Nanobody mutations against a Bacteroidota/Chlorobiota response regulator domain

The target is a response regulatory domain-containing protein from the Bacteroidota/Chlorobiota group. Its site is formed by a helix near the N-terminus and a loop leading into a helix near the C-terminus. The binder is a 126-residue nanobody.

Target sequence: MSKDTVLVVEDDQLLREVIEDLLQIYEIKVKTVGSSIEADAWLEAHIPDIIICDLFLPTESGIQWLNKVSDRLIKRNSSVILLSADHQRTDEMLKDGPISPLVKHQLKKPFKNDELVRLINLLQVNT

Starting nanobody: QVQLVESGGGPVEAGGSLRLSCAASGRPFRVMDKAWFRQAPGKEREFLSVLRVLSNSTSIADSVKGRFTMSRDPAKITVYLQMNGLKPEDTAVYYCAASWTIGLDAFDKPEEYDDWGQGTQVTVSS

Structure prediction before any mutation:
């Protein structure tokens, strides 16, 4: 199965840079992208073991995009962490979609940097 | 855990200037929000300034705006508090603090900060 690489899909450049720096500090292999278009390009040659995806992306919801690419993620049993800024009705957005079984956590912004690292380490051990 | 060490305090005459430094060791200081507080004798800790990583900006408390400025080194492992026009009422222990919260909103509250230095004394004589 895919190992070690975390894909981060987040359109806020400063948050993307902070998450990348954080994961590199803890020696977690990471690729960050600012859009679903960039994510799609990366996925042509790579499959992550963990995706951290913002609920809202520039051209579509993160859940809509994740459902579109779910077949490759399901094949690799990738884990999904959703990032959200507010209380959102994400349960209804996930209902019966193919990505739903892979969504392991919804991380609310703001979040503790050690919480994100802990979740990643937990998910990587179980995969 | 992050270890913080303040330096640059000491005695200074009224109207003078000091530059405080906060050196950090340990992970992950460069991605943390960083703040300066002070505590005068018999008073609560007072927020002075914060450098917020998600906006790449600083905020300064109104009580010291125009006299104090906060900055950081290019490596993002040291932060500074430049204090000009010092007054006797600025006499206090000055603390550096850092928060593990990414996207901290209530940045002026001491309880939002996870790591603290031991403080450096600033004494302003008239």
């Amino acid at each position: 199965m895919s190992k070690d690489t975390v894909l981060v899909v987040e359109d806020d450049q400063l948050l993307r840079e902070v998450i990348e720096d954080l994961l590199q500090i803890y020696e977690i292999k990471v690729k960050t992208v600012g859009s679903s278009i960039e994510a799609d390009a990366w996925l042509e040659a790579h499959i992550p073991d963990i995706i951290i995806c913002d609920l809202f992306l520039p051209t579509e919801s993160g859940i809509q995009w994740l459902n579109k690419v779910s077949d490759r993620l399901i094949k690799r049993n990738s884990s999904v962490i959703l990032l959200s800024a507010d209380h959102q009705r994400t349960d209804e957005m996930l209902k019966d979609g193919p990505i739903s079984p892979l969504v392991k956590h919804q991380l609310k912004k703001p979040f503790k940097n050690d919480e994100l690292v802990r979740l990643i380490n937990l998910l990587q051990v179980n995969t | 855990q992050v270890q913080l060490v303040e330096s640059g305090g000491g005695p200074v005459e009224a109207g003078g200037s000091l530059r405080l430094s906060c050196a950090a060791s340990g992970r992950p200081f460069r991605v943390m929000d960083k703040a300066w507080f002070r505590q005068a004798p018999g008073k609560e800790r007072e927020f002075l300034s914060v450098l917020r990583v998600l906006s790449n900006s600083t905020s300064i408390a109104d009580s010291v705006k125009g006299r104090f400025t906060m900055s950081r080194d290019p490596a993002k492992i040291t932060v500074y508090l430049q204090m000009n026009g010092l007054k006797p009422e600025d006499t206090a222990v000055y603390y550096c603090a850092a928060s593990w919260t990414i996207g901290l909103d209530a940045f002026d509250k001491p309880e939002e900060y996870d790591d603290w230095g031991q403080g450096t004394q600033v004494t302003v004589s008239s």

Numbering runs sequentially along each chain and follows no antibody scheme. All structures and effects on binding described here are computed, not measured.

Initially, the nanobody's CDR1 lies against target Asp21, Ile25, Tyr26 and Glu27, and CDR2 covers Leu15 and Val18. CDR3 follows the target from Pro110 to Asp114, with binder Trp100 and Ile102 forming backbone hydrogen bonds to Asn113 and Phe111, respectively. The nanobody's own Asp114 makes a salt bridge with target Lys112. Each variant is built on and compared with the template, the leading design at that point, beginning with this one.

With L54D, predicted affinity falls sharply. Leu54 in CDR2 packs against target Leu15 and Val18, whereas the aspartate variant cannot be placed with confidence. Burying a carboxylate against these nonpolar side chains probably costs too much lost hydration. The template is unchanged.

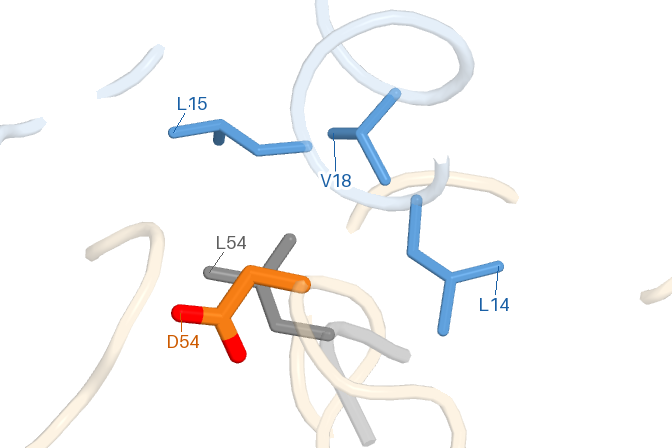
L54D beside target Leu14, Leu15 and Val18, with the old side chain in gray, the new one in orange and target residues in blue. In every panel, a dashed line is a polar contact in that particular model; the text follows the consensus of the predictions, so the two can differ.

T101W+E112H increases predicted affinity. In CDR3, Thr101 touches target Pro110 and hydrogen-bonds to Lys112. Tryptophan gives up that bond but spreads across Pro110, Phe111 and Lys112, while neighboring Trp100 stops packing against Asn113. Binder position 112 makes no lasting contact as either residue, so the broad indole ring is the likelier cause, though it is not tested alone. Both mutations enter the template.

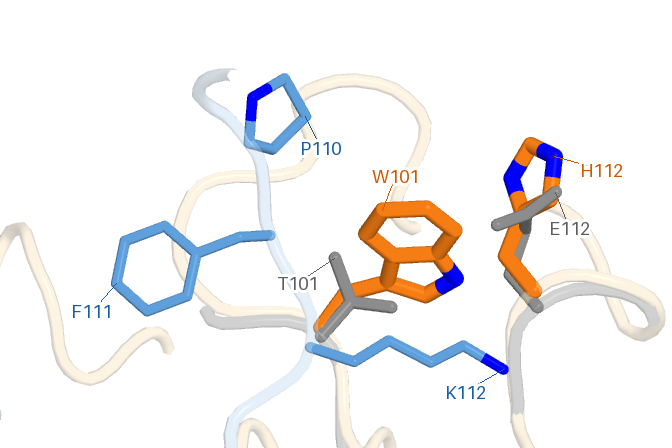
T101W+E112H, with target Pro110, Phe111 and Lys112.

For P28I+W101G+I102L, the decrease in predicted affinity is large. In the template, Pro28 of CDR1 touches target Leu22, Trp101 covers the loop, and Ile102 packs against Val18, Phe111 and Asn113. The variant has no reliable pose. Losing the indole while reshaping its neighbor could loosen CDR3, but the three effects cannot be separated, and none of the mutations is kept.

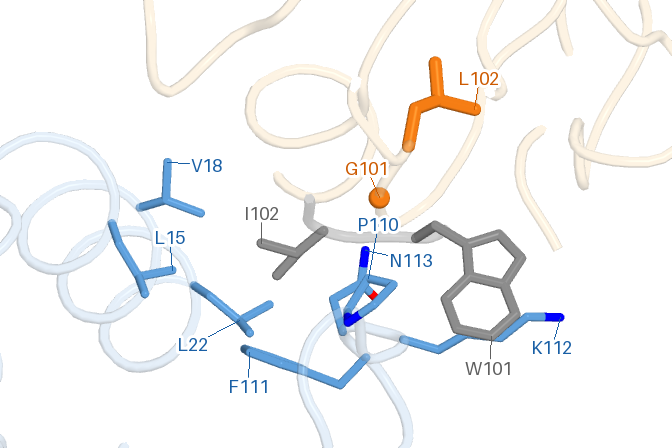
I102L and W101G, overlaid on the template's pose, near target Val18, Leu22 and Pro110 to Asn113.

Predicted affinity decreases with W100N+W101T+I102F. Asn100 keeps its backbone pairing with target Asn113 but loses tryptophan's packing on Lys112 and Asp114, and Thr101 reaches only Pro110. Phe102 retains the isoleucine's contacts and adds Leu22, which apparently does not make up for the smaller side chains before it. The template stays.

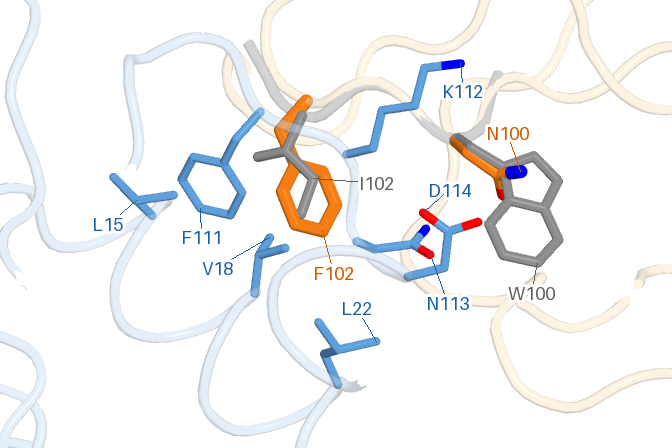
I102F and W100N, with target Val18, Leu22 and Phe111 to Asp114.

W100S makes predicted affinity rise. Serine gives up the packing against target Lys112 and Asp114 and keeps only the backbone pairing with Asn113, so the contacts do not explain the gain. A bulky aromatic may simply suit this charged spot poorly. The result also suggests that losing Trp100 was not the previous variant's main problem. Ser100 is carried forward.

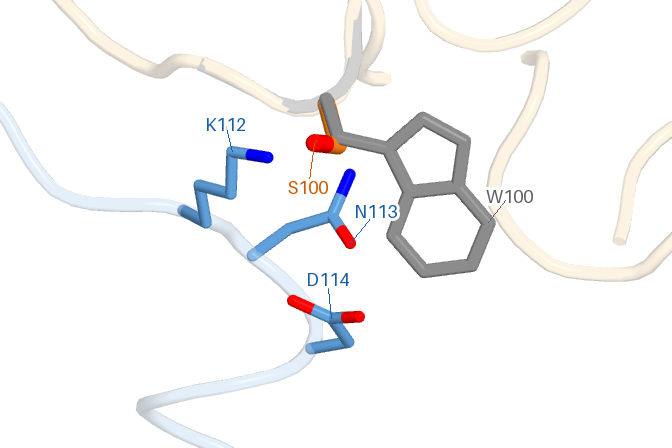
W100S next to target Lys112, Asn113 and Asp114.

With R27I+L104V, predicted affinity falls. Ile27 in CDR1 lies against target Ile25 and Tyr26 just as arginine does, and Val104 in CDR3 still touches Pro110. The partners are the same, leaving the cause unclear, although both new side chains are shorter and β-branched and may fit differently. Neither is retained.

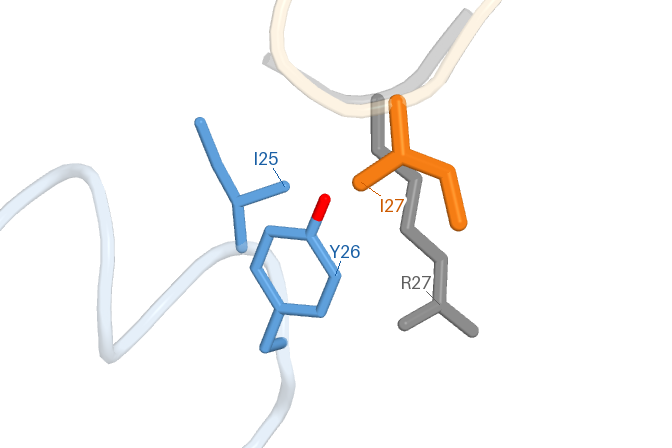
R27I against target Ile25 and Tyr26.

L54V+W101K decreases predicted affinity. Val54 keeps target Leu15 and Val18 and adds Leu14. Lys101, however, touches only Pro110, losing Phe111 and Lys112, and binder Leu104 comes off Pro110. A flexible, positive side chain near target Lys112 is plausibly a poor substitute for the flat indole, though valine may contribute too. The template is left as it is.

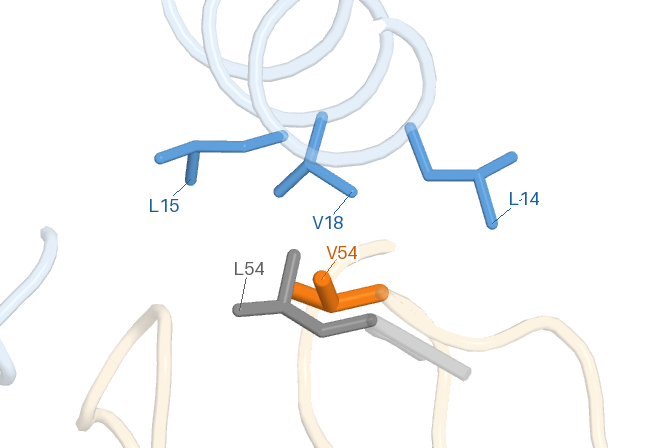
L54V with target Leu14, Leu15 and Val18.

Predicted affinity is essentially unchanged by N56R+G103S. Asn56 in CDR2 and Gly103 in CDR3 only graze the target. Arg56 packs on Leu14 and forms a salt bridge with Glu17, and Ser103 settles against Pro110. Binder Leu54 also gains Leu14, while Val53 loses Val18. The gains and the loss may offset each other, and the pair is not adopted.

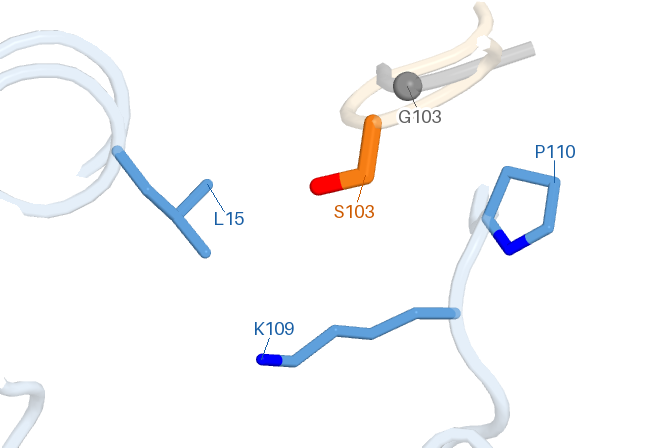
G103S near target Leu15, Lys109 and Pro110.

L104S leaves predicted affinity about level. Serine touches target Pro110 as leucine does, and binder Val31 picks up Ile25. Position 104 thus seems not to need a large hydrophobic side chain. The template keeps leucine.

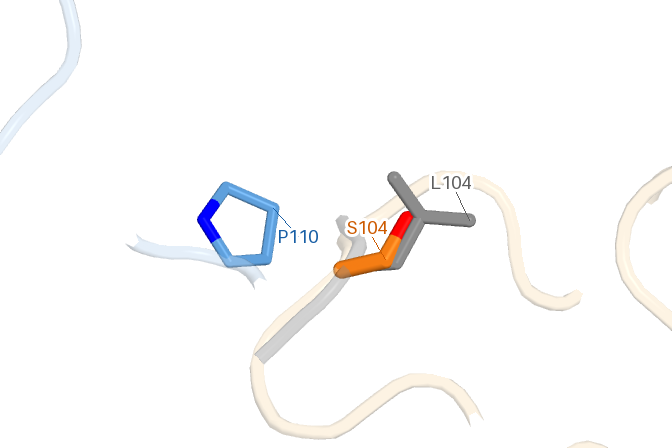
L104S beside target Pro110.

With P28E, predicted affinity holds roughly steady. Pro28 rests on target Tyr26 in this template. Glutamate packs on both Ile25 and Tyr26 and hydrogen-bonds to the tyrosine, but binder Arg27 loses its own Tyr26 contact. This looks like an even trade within CDR1, and proline stays.

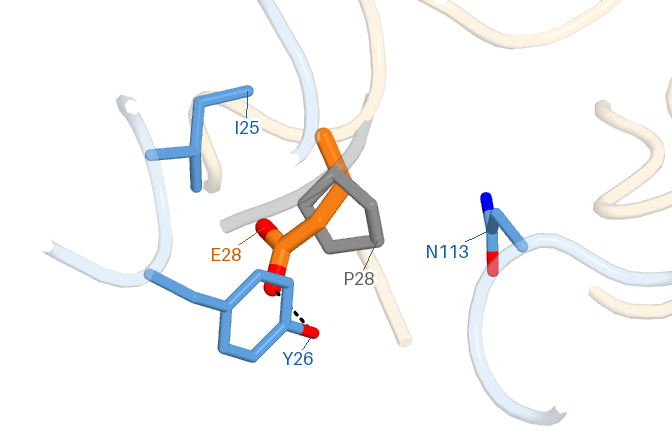
P28E with target Ile25, Tyr26 and Asn113.

For R30K+L54P+S100R, predicted affinity increases. Arg100 preserves the backbone pairing with target Asn113, and adds packing on Lys112 and a salt bridge to target Asp114. Pro54 shifts the CDR2 contact from Leu15 and Val18 to Leu14, Glu17 and Val18. In CDR1, Lys30 loses arginine's salt bridge with Asp21 and only brushes Ile25. Elsewhere, binder Val31 gains Ile25 and Val53 leaves Val18. The charge match at position 100 is a plausible contributor, but no mutation can be credited alone. All three join the template.

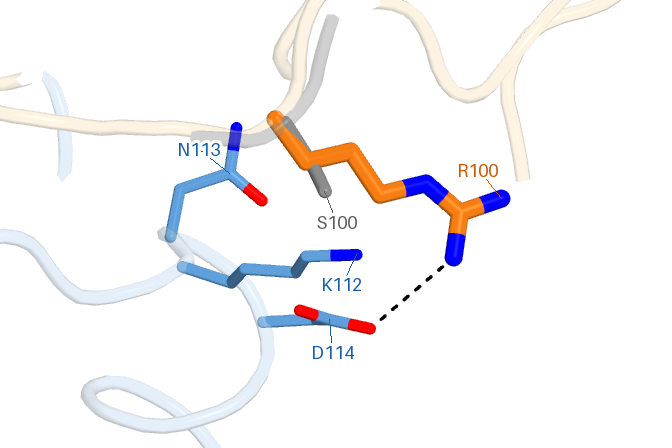
S100R alongside target Lys112, Asn113 and Asp114.

Predicted affinity falls with L104V+D114E. Val104 stays on target Pro110, and Glu114 in CDR3 keeps aspartate's salt bridge to Lys112 while also packing against it. No lost contact accounts for the fall. Valine at 104 appeared in an earlier decrease too, but is never tested alone. Neither mutation is kept.

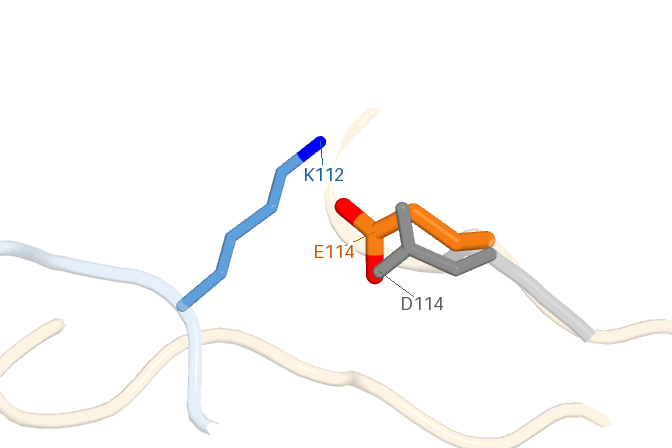
D114E facing target Lys112.

P54F+L104I brings a decrease in predicted affinity. Phe54 touches target Leu14 and Val18 but loses proline's contact with Glu17, and Ile104 hardly reaches Pro110, where leucine packs. The aromatic ring may be too bulky for the helix surface, or β-branching may disturb CDR3. The template stands.

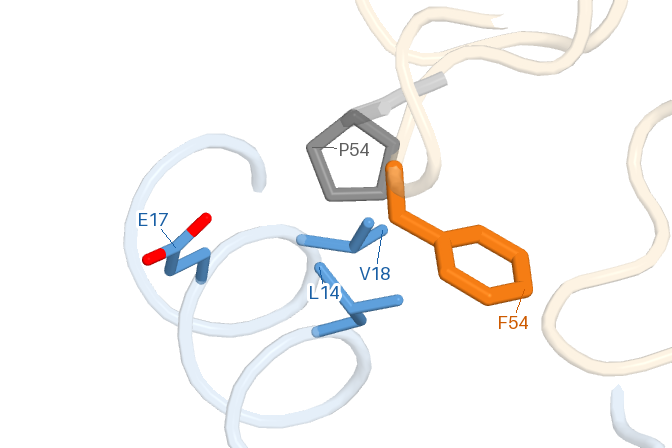
P54F against target Leu14, Glu17 and Val18.

With V31G+I102L+D114A, predicted affinity falls steeply. In the template, Val31 of CDR1 packs on target Asp21, Leu22 and Ile25, Ile102 sits against Phe111 and Asn113, and binder Asp114 pairs with Lys112. The variant yields no trustworthy pose, perhaps because it removes a hydrophobic side chain and a salt bridge while altering Ile102. It is set aside.

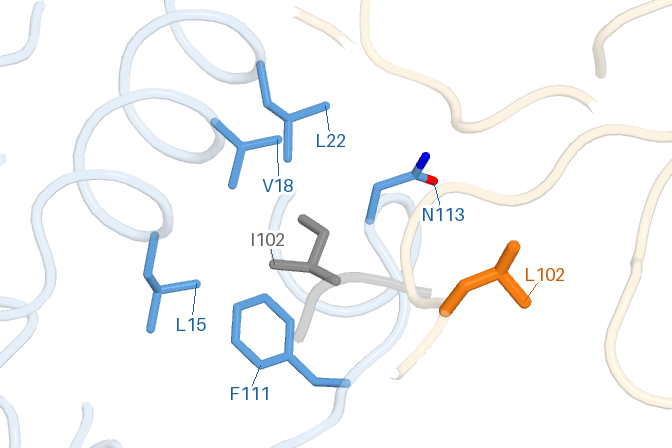
I102L, superimposed on the template's pose, near target Val18, Leu22, Phe111 and Asn113.

V31L+I102R causes a large decrease in predicted affinity. No confident pose remains to compare with the template's Val31 and Ile102 contacts. Arginine would bring a charge into the nonpolar area by target Phe111, and leucine might crowd the helix at Leu22 and Ile25. Either could be responsible, and neither is adopted.

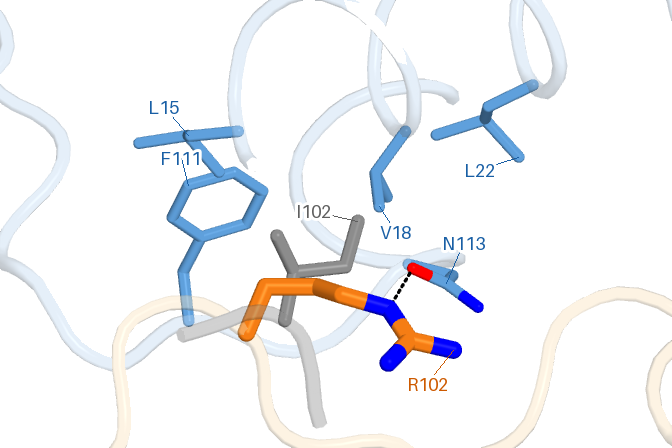
I102R among target Leu15, Val18, Leu22, Phe111 and Asn113.

The best design overall is the template carrying R30K+L54P+W100R+T101W+E112H relative to the start. Its predicted affinity is far higher than the starting nanobody's, and its interface is modelled with confidence.

Final nanobody: QVQLVESGGGPVEAGGSLRLSCAASGRPFKVMDKAWFRQAPGKEREFLSVLRVPSNSTSIADSVKGRFTMSRDPAKITVYLQMNGLKPEDTAVYYCAASRWIGLDAFDKPEHYDDWGQGTQVTVSS

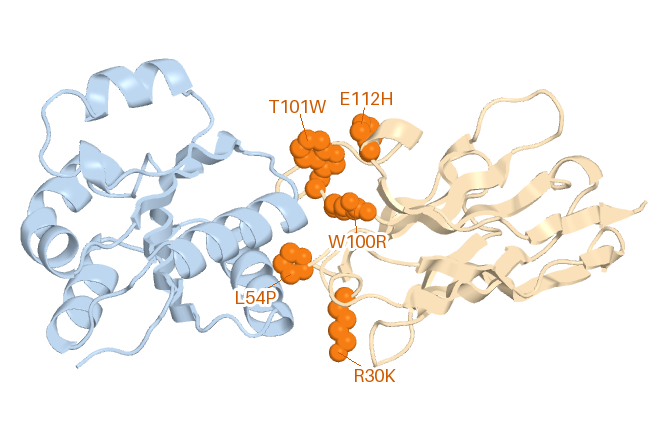
The whole final complex, with the target in pale blue, the nanobody in pale orange and side chains that differ from the start as orange spheres.

The predictions favor a CDR3 that pairs its backbone with target Phe111 and Asn113. Binder position 101 does best with a broad aromatic across Pro110 to Lys112, and position 102 with isoleucine, although its replacements all came with other mutations. At 100, serine is preferred to tryptophan, and arginine offers a charge partner for target Asp114. Binder Asp114 does the same for target Lys112.

Along the target's N-terminal helix, the predictions favor compact nonpolar side chains: valine at binder position 31, and proline or leucine at 54. Binder Arg27 and Pro28 cover Ile25 and Tyr26, while positions 28, 56, 103 and 104 tolerate the polar replacements tried without gaining from them. The clearest thing to avoid is aspartate at 54. Combinations that remove Trp101, replace Val31 or Ile102, or put valine or isoleucine at 104 also lower predicted affinity.